Designing a helical minibinder for a Butyrivibrio ANTAR domain protein

The site on this ANTAR domain protein from Butyrivibrio posed a problem of mixed chemistry. Its largely helical surface set methionine, leucine, valine and tyrosine beside serine, asparagine and acidic residues, so a binder had to cover greasy side chains without stranding polar ones. All structures and outcomes here came from computer prediction, and none was tested by experiment.

Target sequence: MENVVVVFPKLDDGNKIKAVLVKNGINVDYVCTSGAQALEYVNKLNEGIVVCSYRFTDMYYTQLKEDLPDGFEMLLVASKGHWLDGEDTHIIKIGTPLKIFDLLNTVHMMFEAQTRRRKKDRVVPKFRTEEDRKVIKEAKSVLMDRNNMSESEAHAYLQKCSMDSGNSLVETAGMVICLYRC

Starting binder, 73 residues: MSKIFKIFRGIRYFLKMAFDLLGPNFKVKELKRPSKGYKYVEINGAIFRFTKKQYKRFKKLLKKLRKEYKAKQ

The predicted pose of the binder on its target:
């Protein structure tokens, strides 16, 4: 699911961004003017992109980035004078004045990267696979023992939770183990 | 209990899993640790690290989900 939350201190600016995205087939779930509202909204979603200015009514983009859940990537739209040197490598930036092609190409690239990351998380390199398999096997064992699931039901549960949350299968298995074995 | 976990994709999905597997009464305890900008929470024995803002959202969501669960009983 391609989710977008737009955060600009002037609602008109956010609505212009939304209009461009929607016209080009990109759904925009929320438009808001504060980081606090953005955080409330992203917590209702599994994954997506935050498109934002450098500052909102209540915080700077760096503060919002620190609080974003995993699964949300940030796209900063701001003049280069507002970019912080040596800041977070996970923030994609577009300068102003904003060119529509740059916005659209960047958003598409970010969604493609999110899709590739999810698929890669399901295919683990061989030198890490044995440890990951043990974690997944342990999580299945716990689900079978404590929740009376069959092995197939435990496997399906982990896959469903992984898909619904956007977390990898190993991360999902780790959460199950944490809830029971700690 | 030697491992500190970062929030996995969205607090909502973690809590949904906890309710699915443990029911509504799983243990949640805030740990007193000197830490700049972070709160540490023990959830049924596992230690999780939240920013202060994430912790506020977590508490509000936990309360809301517990209320919703009781309303379905």
């Amino acid at each position: 699911m391609e989710n977008v939350v737009v955060v600009f201190p002037k609602l008109d600016d956010g609505n212009k961004i939304k209009a461009v995205l929607v016209k080009n087939g990109i759904n925009v779930d929320y438009v808001c003017t504060s980081g606090a509202q953005a955080l409330e909204y992203v917590n209702k979603l599994n994954e997506g992109i935050v498109v934002c200015s450098y500052r909102f009514t209540d915080m700077y983009y760096t503060q919002l980035k620190e609080d974003l859940p995993d699964g949300f990537e940030m796209l900063l739209v701001a003049s280069k004078g507002h970019w912080l040197d040596g800041e977070d490598t996970h923030i994609i930036k577009i300068g102003t004045p904003l060119k529509i092609f740059d916005l659209l190409n960047t958003v598409h690239m970010m969604f493609e990267a999110q899709t590739r990351r999810r698929k890669k998380d399901r295919v683990v390199p061989k030198f890490r696979t044995e440890e990951d398999r043990k974690v997944i096997k342990e999580a299945k064992s716990v689900l079978m023992d404590r929740n009376n699931m069959s092995e197939s039901e435990a496997h399906a549960y982990l896959q469903k939770c992984s898909m619904d949350s956007g977390n990898s299968l190993v991360e999902t298995a780790g959460m199950v183990i944490c809830l029971y074995r700690c | 209990m030697s491992k500190i976990f970062k929030i996995f994709r969205g607090i909502r999905y973690f809590l949904k899993m906890a309710f699915d597997l443990l029911g509504p009464n799983f243990k949640v305890k805030e740990l007193k640790r000197p830490s700049k900008g972070y709160k540490y929470v023990e959830i049924n024995g596992a230690i999780f690290r939240f920013t202060k803002k994430q912790y506020k959202r977590f508490k509000k969501l936990l309360k809301k989900l517990r209320k919703e669960y009781k309303a379905k009983q």

In the starting model, the binder's first helix made most of the contacts. Its F8, F14, M17, A18, L21 and L22 covered a hydrophobic patch around target M175, V176, L179 and Y180, while its R9 and Y13 lay against the polar stretch from target D164 to N167. Each round mutated the incumbent, the best binder so far.

Round 1 combined F to L at position 8, L to F at 22, A to E at 46 and R to K at 57. Predicted affinity fell, and the start remained the incumbent. Binder F8 had touched target M175, L22 had met L179 and Y180, and A46 had met C182, while R57 had no steady partner. Altered size or charge may have disturbed that packing, but the variant gave no reliable pose to inspect.

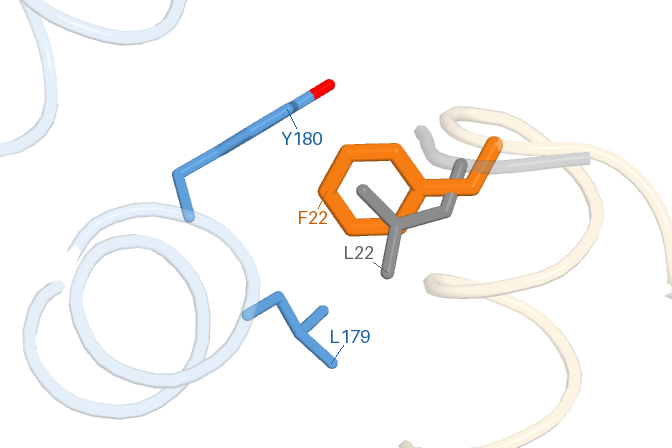
L to F at position 22, overlaid on the earlier pose near target L179 and Y180, with the old side chain gray, the new one orange and target residues blue. In every panel, a dashed line is a polar contact in that particular model; the description keeps to bonds found in a majority of the models.

Round 2 made Y to H at position 13 and A to S at 46. I'd call the pair neutral for predicted binding, and it was not kept. Binder Y13 had rested on target D164 and S165, and A46 on C182. The new pose was uncertain, but the tie hinted that the tyrosine contributed little.

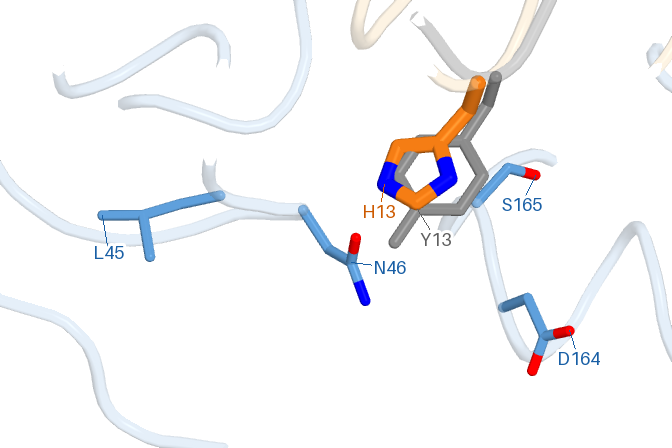
Y to H at position 13, overlaid on the earlier pose near target L45, N46, D164 and S165.

Round 3 tried I to A at position 7, F to L at 14, L to V at 21 and I to K at 43. So mutated, the binder was expected to bind less strongly and was dropped. Binder F14 had covered target M175 and L179, and L21 had reached L143, Y157, V176 and Y180, whereas I7 and I43 had no steady contacts. Shortening two interface side chains plausibly cost hydrophobic burial, though no dependable pose emerged.

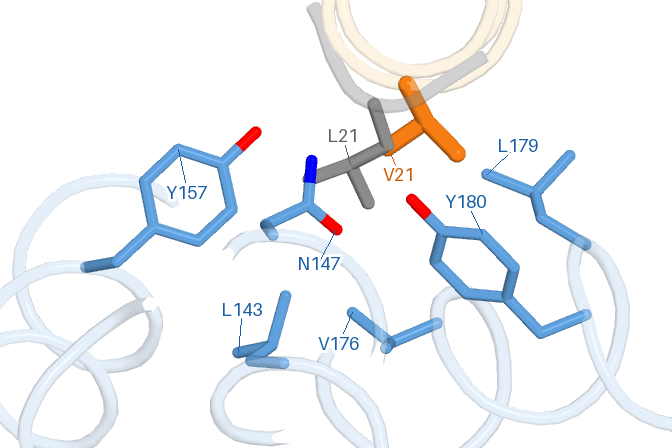
L to V at position 21, overlaid on the earlier pose among target L143, N147, Y157, V176, L179 and Y180.

Round 4 added G to L at position 10 and Y to L at 13. Predicted binding became far tighter, and this variant became the incumbent. Where Y13 had met target D164 and S165, L13 packed against S165, N167, T172 and M175 in a shifted pose. Binder G10 had lacked a partner, and L10 only grazed target N167. Leucine at 13 apparently reached nonpolar surface that tyrosine had missed, while replacing glycine may have steadied the helix. The two effects were not separated.

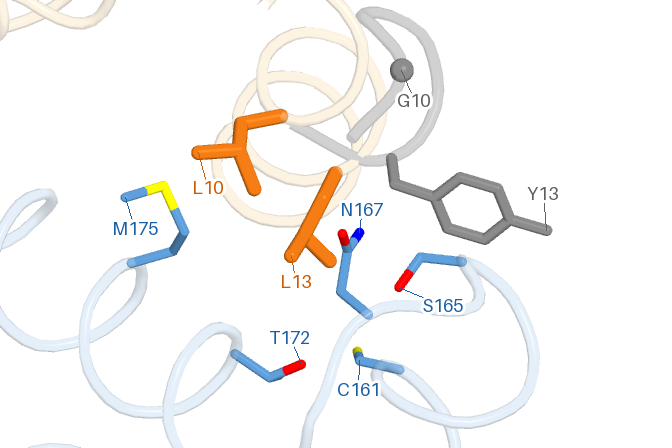
Y to L at position 13 and G to L at 10, with the old binder overlaid on the new pose near target S165, N167, T172 and M175.

Round 5 brought F to L at position 5, K to E at 6, I to T at 7 and F to I at 14. Against the incumbent, this was probably the weaker binder, and it was discarded. Both phenylalanines had packed on target M175 and C178. Now L5 merely brushed M175, and I14 kept M175 and L179 but lost C178, suggesting that the smaller side chains covered too little. Binder T7 also lost the contact I7 had made with target D70, which E6 scarcely touched.

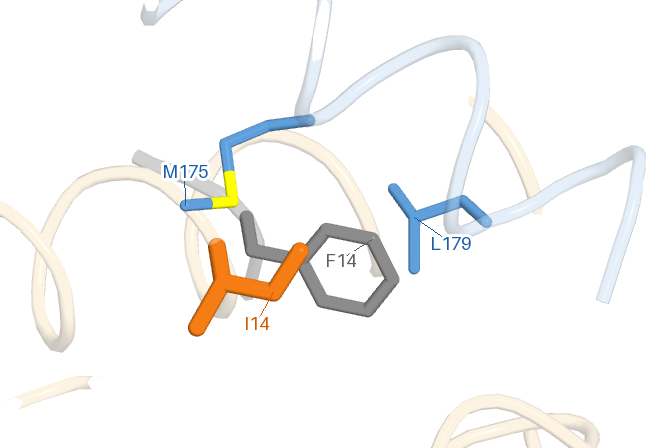
F to I at position 14, with the old binder overlaid on the new pose beside target M175 and L179.

Round 6 combined F to M at position 5, L to Y at 13 and A to S at 18. Computed affinity dropped sharply, so the incumbent stayed. Binder A18 had only skimmed target L179, making the loss of F5 on M175 and C178, or of L13 on T172 and M175, the likelier cause. The variant could not be placed with confidence.

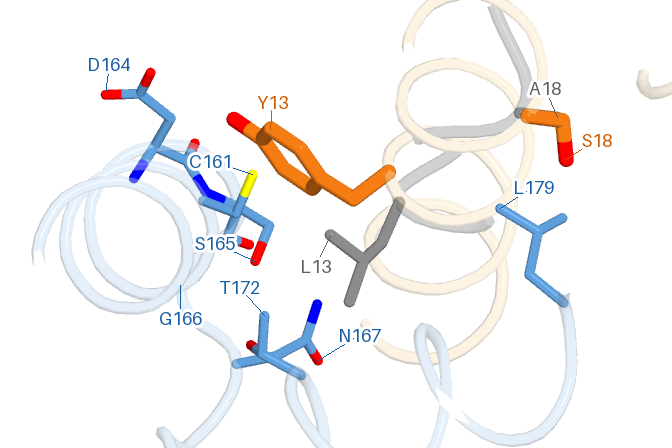
L to Y at position 13 and A to S at 18, overlaid on the earlier pose near target S165, N167, T172 and L179.

Round 7 made F to K at position 14 and T to A at 51. I'd call this a heavy loser for predicted binding, and it was dropped. Binder T51 had no steady contact, but F14 had lain across target M175, C178 and L179. No reliable pose resulted, perhaps because that patch offered nothing to offset a buried lysine charge.

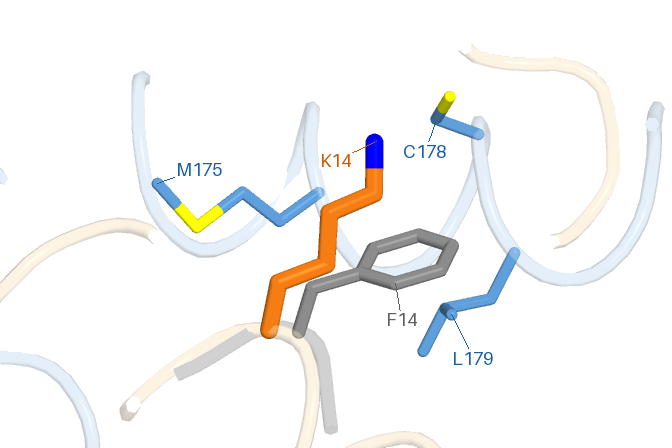
F to K at position 14 beside target M175, C178 and L179.

Round 8 tried L to E at position 10 and M to L at 17. The binder was expected to bind about as strongly, and neither mutation was kept. Binder L17 retained methionine's contacts with target C161 and V176 and added Y157 and M175. In place of leucine's light touch on target N167, E10 packed on M175 but sat near the like charge of E171. Better packing and repulsion may have cancelled.

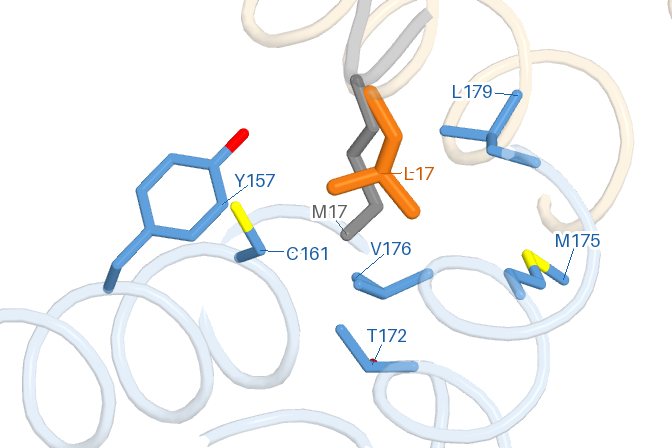
M to L at position 17, with the old binder overlaid on the new pose among target Y157, C161, M175 and V176.

Round 9 added F to Y at position 5 and L to Y at 13. Predicted binding became far weaker, and the incumbent stood. Binder Y5 kept target M175 but lost C178. Y13 returned to target D164 and S165, giving up N167, T172 and M175, and the pose shifted. Since L10 was still present, this suggested that leucine at 13 had mattered in round 4, although Y5 clouded the comparison.

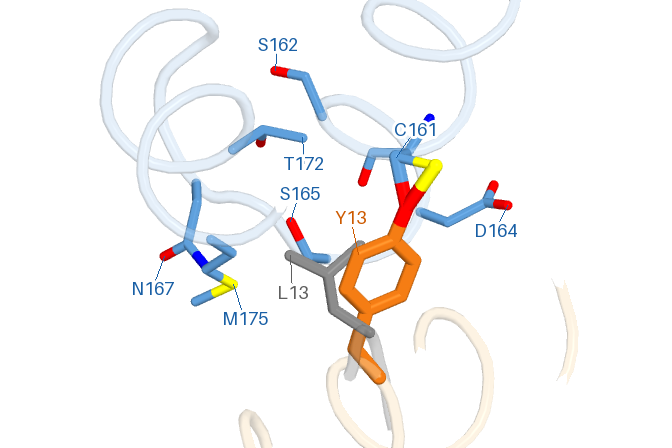
L to Y at position 13 near target D164, S165, N167, T172 and M175.

Round 10 brought M to L at position 17, K to Q at 64 and Y to W at 69. This was probably the stronger binder, and it became the incumbent. Binder L17 again added target Y157 and M175 to C161 and V176, this time without a glutamate at 10. Positions 64 and 69, in the second helix, had no steady target contact before or after. Branched leucine filling the hydrophobic patch better was the simplest explanation, but it was never tested alone.

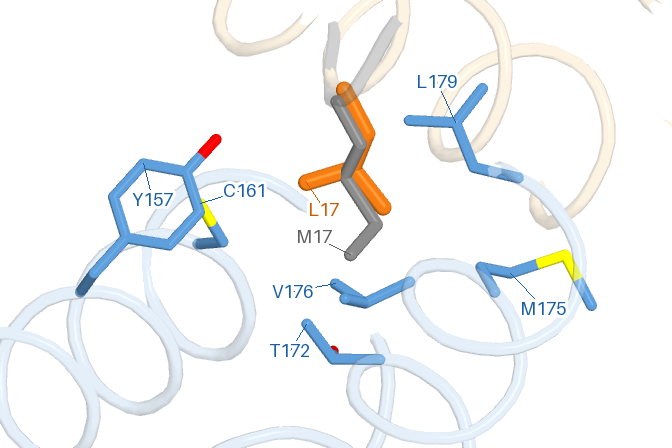
M to L at position 17, with the old binder overlaid on the new pose among target Y157, C161, T172, M175, V176 and L179.

Round 11 combined R to L at position 9, K to L at 60 and E to Y at 68. Modelled affinity fell steeply, and the variant was discarded. Of the three binder residues, only R9 had held the target, through a hydrogen bond to N167 and a salt bridge to E171. Leucine could make neither, which may explain the result, though its pose was unresolved.

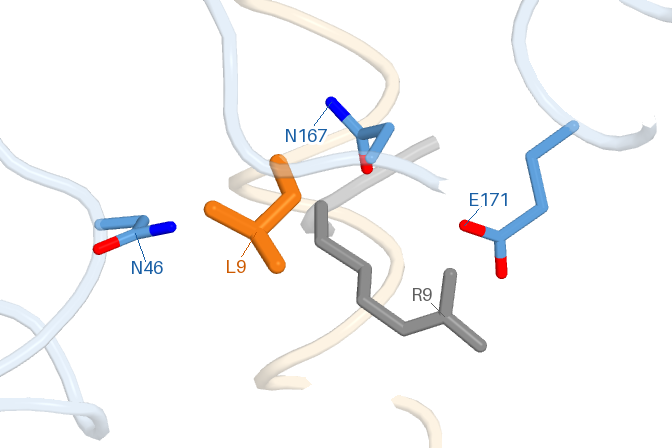
R to L at position 9 near target N46, N167 and E171.

Round 12 made F to V at position 14, D to V at 20 and R to M at 57. I'd call the set a large predicted loss, and the incumbent stayed. The binder gave up the ring covering target M175, C178 and L179, the aspartate hydrogen-bonded to Y157, and an arginine that grazed N43, L45 and P69. The first two seemed costlier, but there was no trustworthy pose to confirm it.

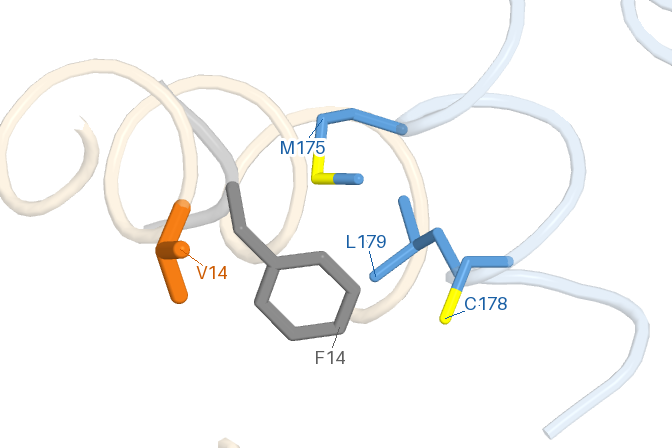
F to V at position 14, overlaid on the earlier pose beside target M175, C178 and L179.

Round 13 tried R to H at position 12, R to F at 57, K to H at 60 and K to Y at 67. The binder was expected to bind far less strongly and was dropped. Position 12 lost its hydrogen bond to target N46, and none of the new side chains found a steady partner. As the pose shifted, binder F5 left target M175 and C178, and R9 lost its bond to N167. The damage thus seemed partly indirect, and the contacts did not reveal its source.

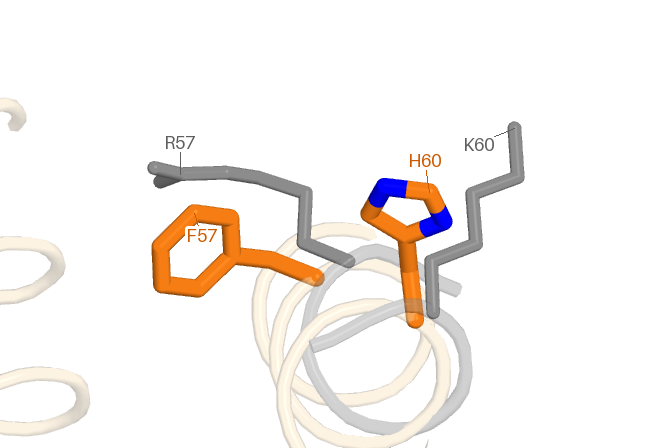
R to F at position 57 and K to H at 60, with the old binder overlaid on the new pose and no target residue close enough to draw.

Round 14 added L to F at position 10 and L to K at 22. Predicted binding weakened, so neither was kept. Binder F10 added target M175 to leucine's contact with E171, and K22 still lay on L179 and Y180, but the pose moved and binder A46 left target C182. Lysine may have suited those hydrophobic neighbours poorly, or the larger ring may have displaced the helix.

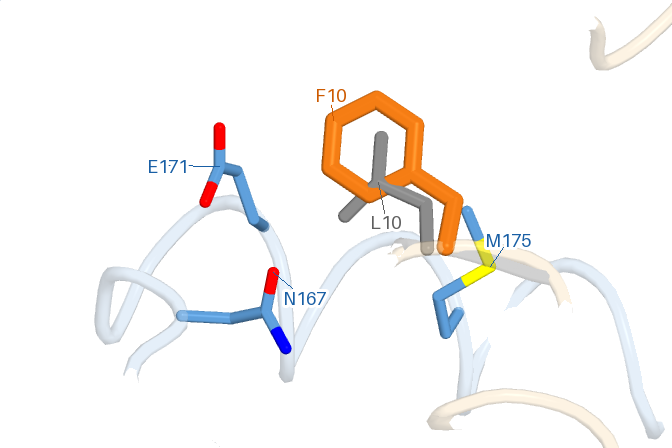
L to F at position 10, with the old binder overlaid on the new pose near target N167, E171 and M175.

Round 15 brought R to S at position 9, L to H at 13 and A to F at 18. This was probably a much weaker binder than the incumbent, which stayed. It removed the arginine bonded to target N167 and E171, made the side chain on T172 and M175 polar, and added bulk beside L179. Any of these could have hurt, and no pose was secure enough to distinguish them.

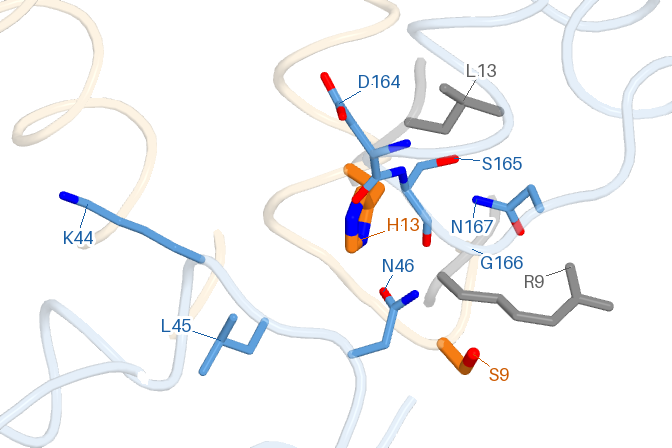
L to H at position 13 and R to S at 9, overlaid on the earlier pose near target N46, D164, S165 and N167.

Round 16 combined I to A at position 11, V to I at 28, F to L at 50 and K to R at 67. Predicted affinity rose, and all four passed into the new incumbent. None of these positions touched the target steadily, before or after. The pose shifted and binder L10 gained target M175, so the fold may have presented its helix differently, but the contacts did not really explain the gain.

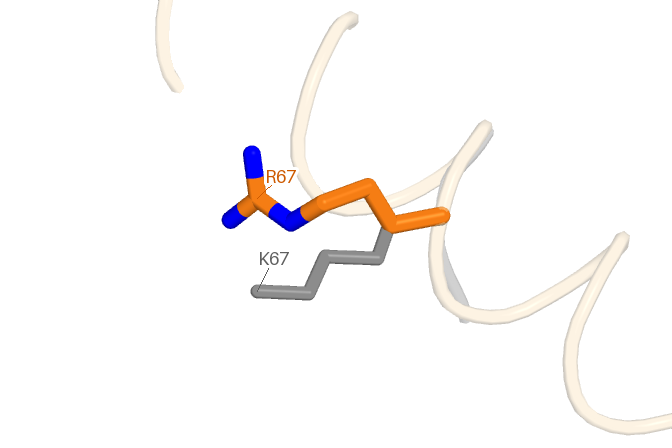
K to R at position 67, with the old binder overlaid on the new pose and no target residue close enough to draw.

Round 17 made R to Q at position 9, L to Y at 21 and K to A at 53. I'd call this far worse for predicted binding, and it was discarded. Binder Q9 bonded to target N167 through the backbone but lost the E171 salt bridge. Y21 gained a hydrogen bond to target Y157 yet lost L143, Y180 and the backbone bond to N147, suggesting that the ring did not fit leucine's pocket. Position 53 had no steady contact either way.

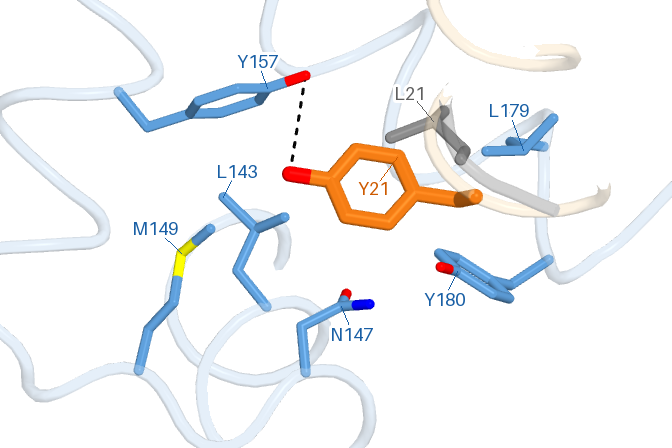
L to Y at position 21 among target L143, N147, M149, Y157, L179 and Y180.

Round 18 tried R to Y at position 9 and L to I at 22. The binder was expected to bind less strongly, and the incumbent stood. Binder I22 preserved the packing on target L179 and Y180, whereas Y9 abandoned N167 and E171 for P69. The missing polar contacts were the likelier cause.

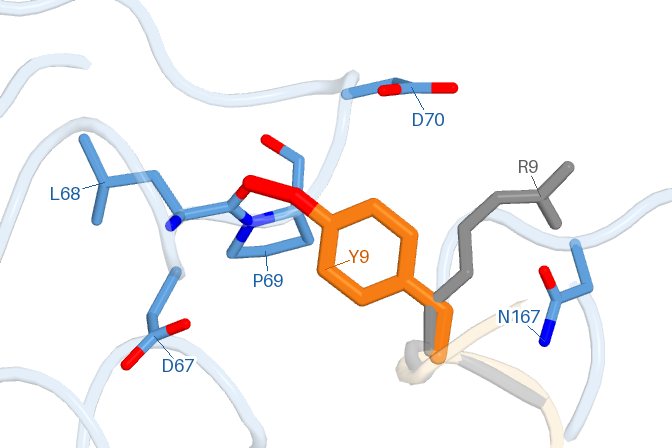
R to Y at position 9, with the old binder overlaid on the new pose near target P69, D70 and N167.

The best design was the round 16 variant, carrying the mutations of rounds 4, 10 and 16. It was predicted to bind far better than the start, with a confidently modelled interface.

Final binder: MSKIFKIFRLARLFLKLAFDLLGPNFKIKELKRPSKGYKYVEINGAIFRLTKKQYKRFKKLLKQLRREWKAKQ

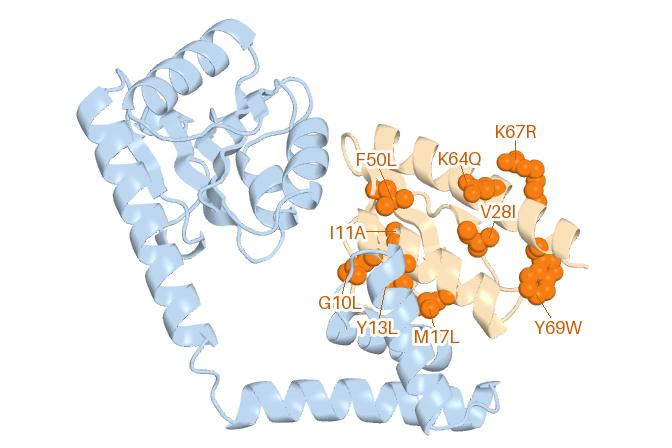
The final complex, with the target pale blue, the binder pale orange and side chains that differ from the start as orange spheres.

For this target, the predictions favored a hydrophobic helix face with polar contacts at each end. They favored leucine at binder position 13 against target T172 and M175, at 17 against Y157, C161, M175 and V176, and at 21 among L143, Y157, L179 and Y180. Phenylalanines at binder positions 5 and 14 covered target M175 and C178, with leucines at 10 and 22 at the margins. At one end, binder R9 paired with target N167 and E171, and every variant replacing it fared worse. At the other, binder D20 bonded to target Y157, and binder N44 to the backbone of L179.

The predictions argued against tyrosine or histidine at binder position 13, smaller or charged residues at 14, valine or tyrosine at 21, and giving up F5 or R9. Because mutations always came in groups, these preferences remained inferences, firmest at positions 9, 13 and 14, where the pattern repeated.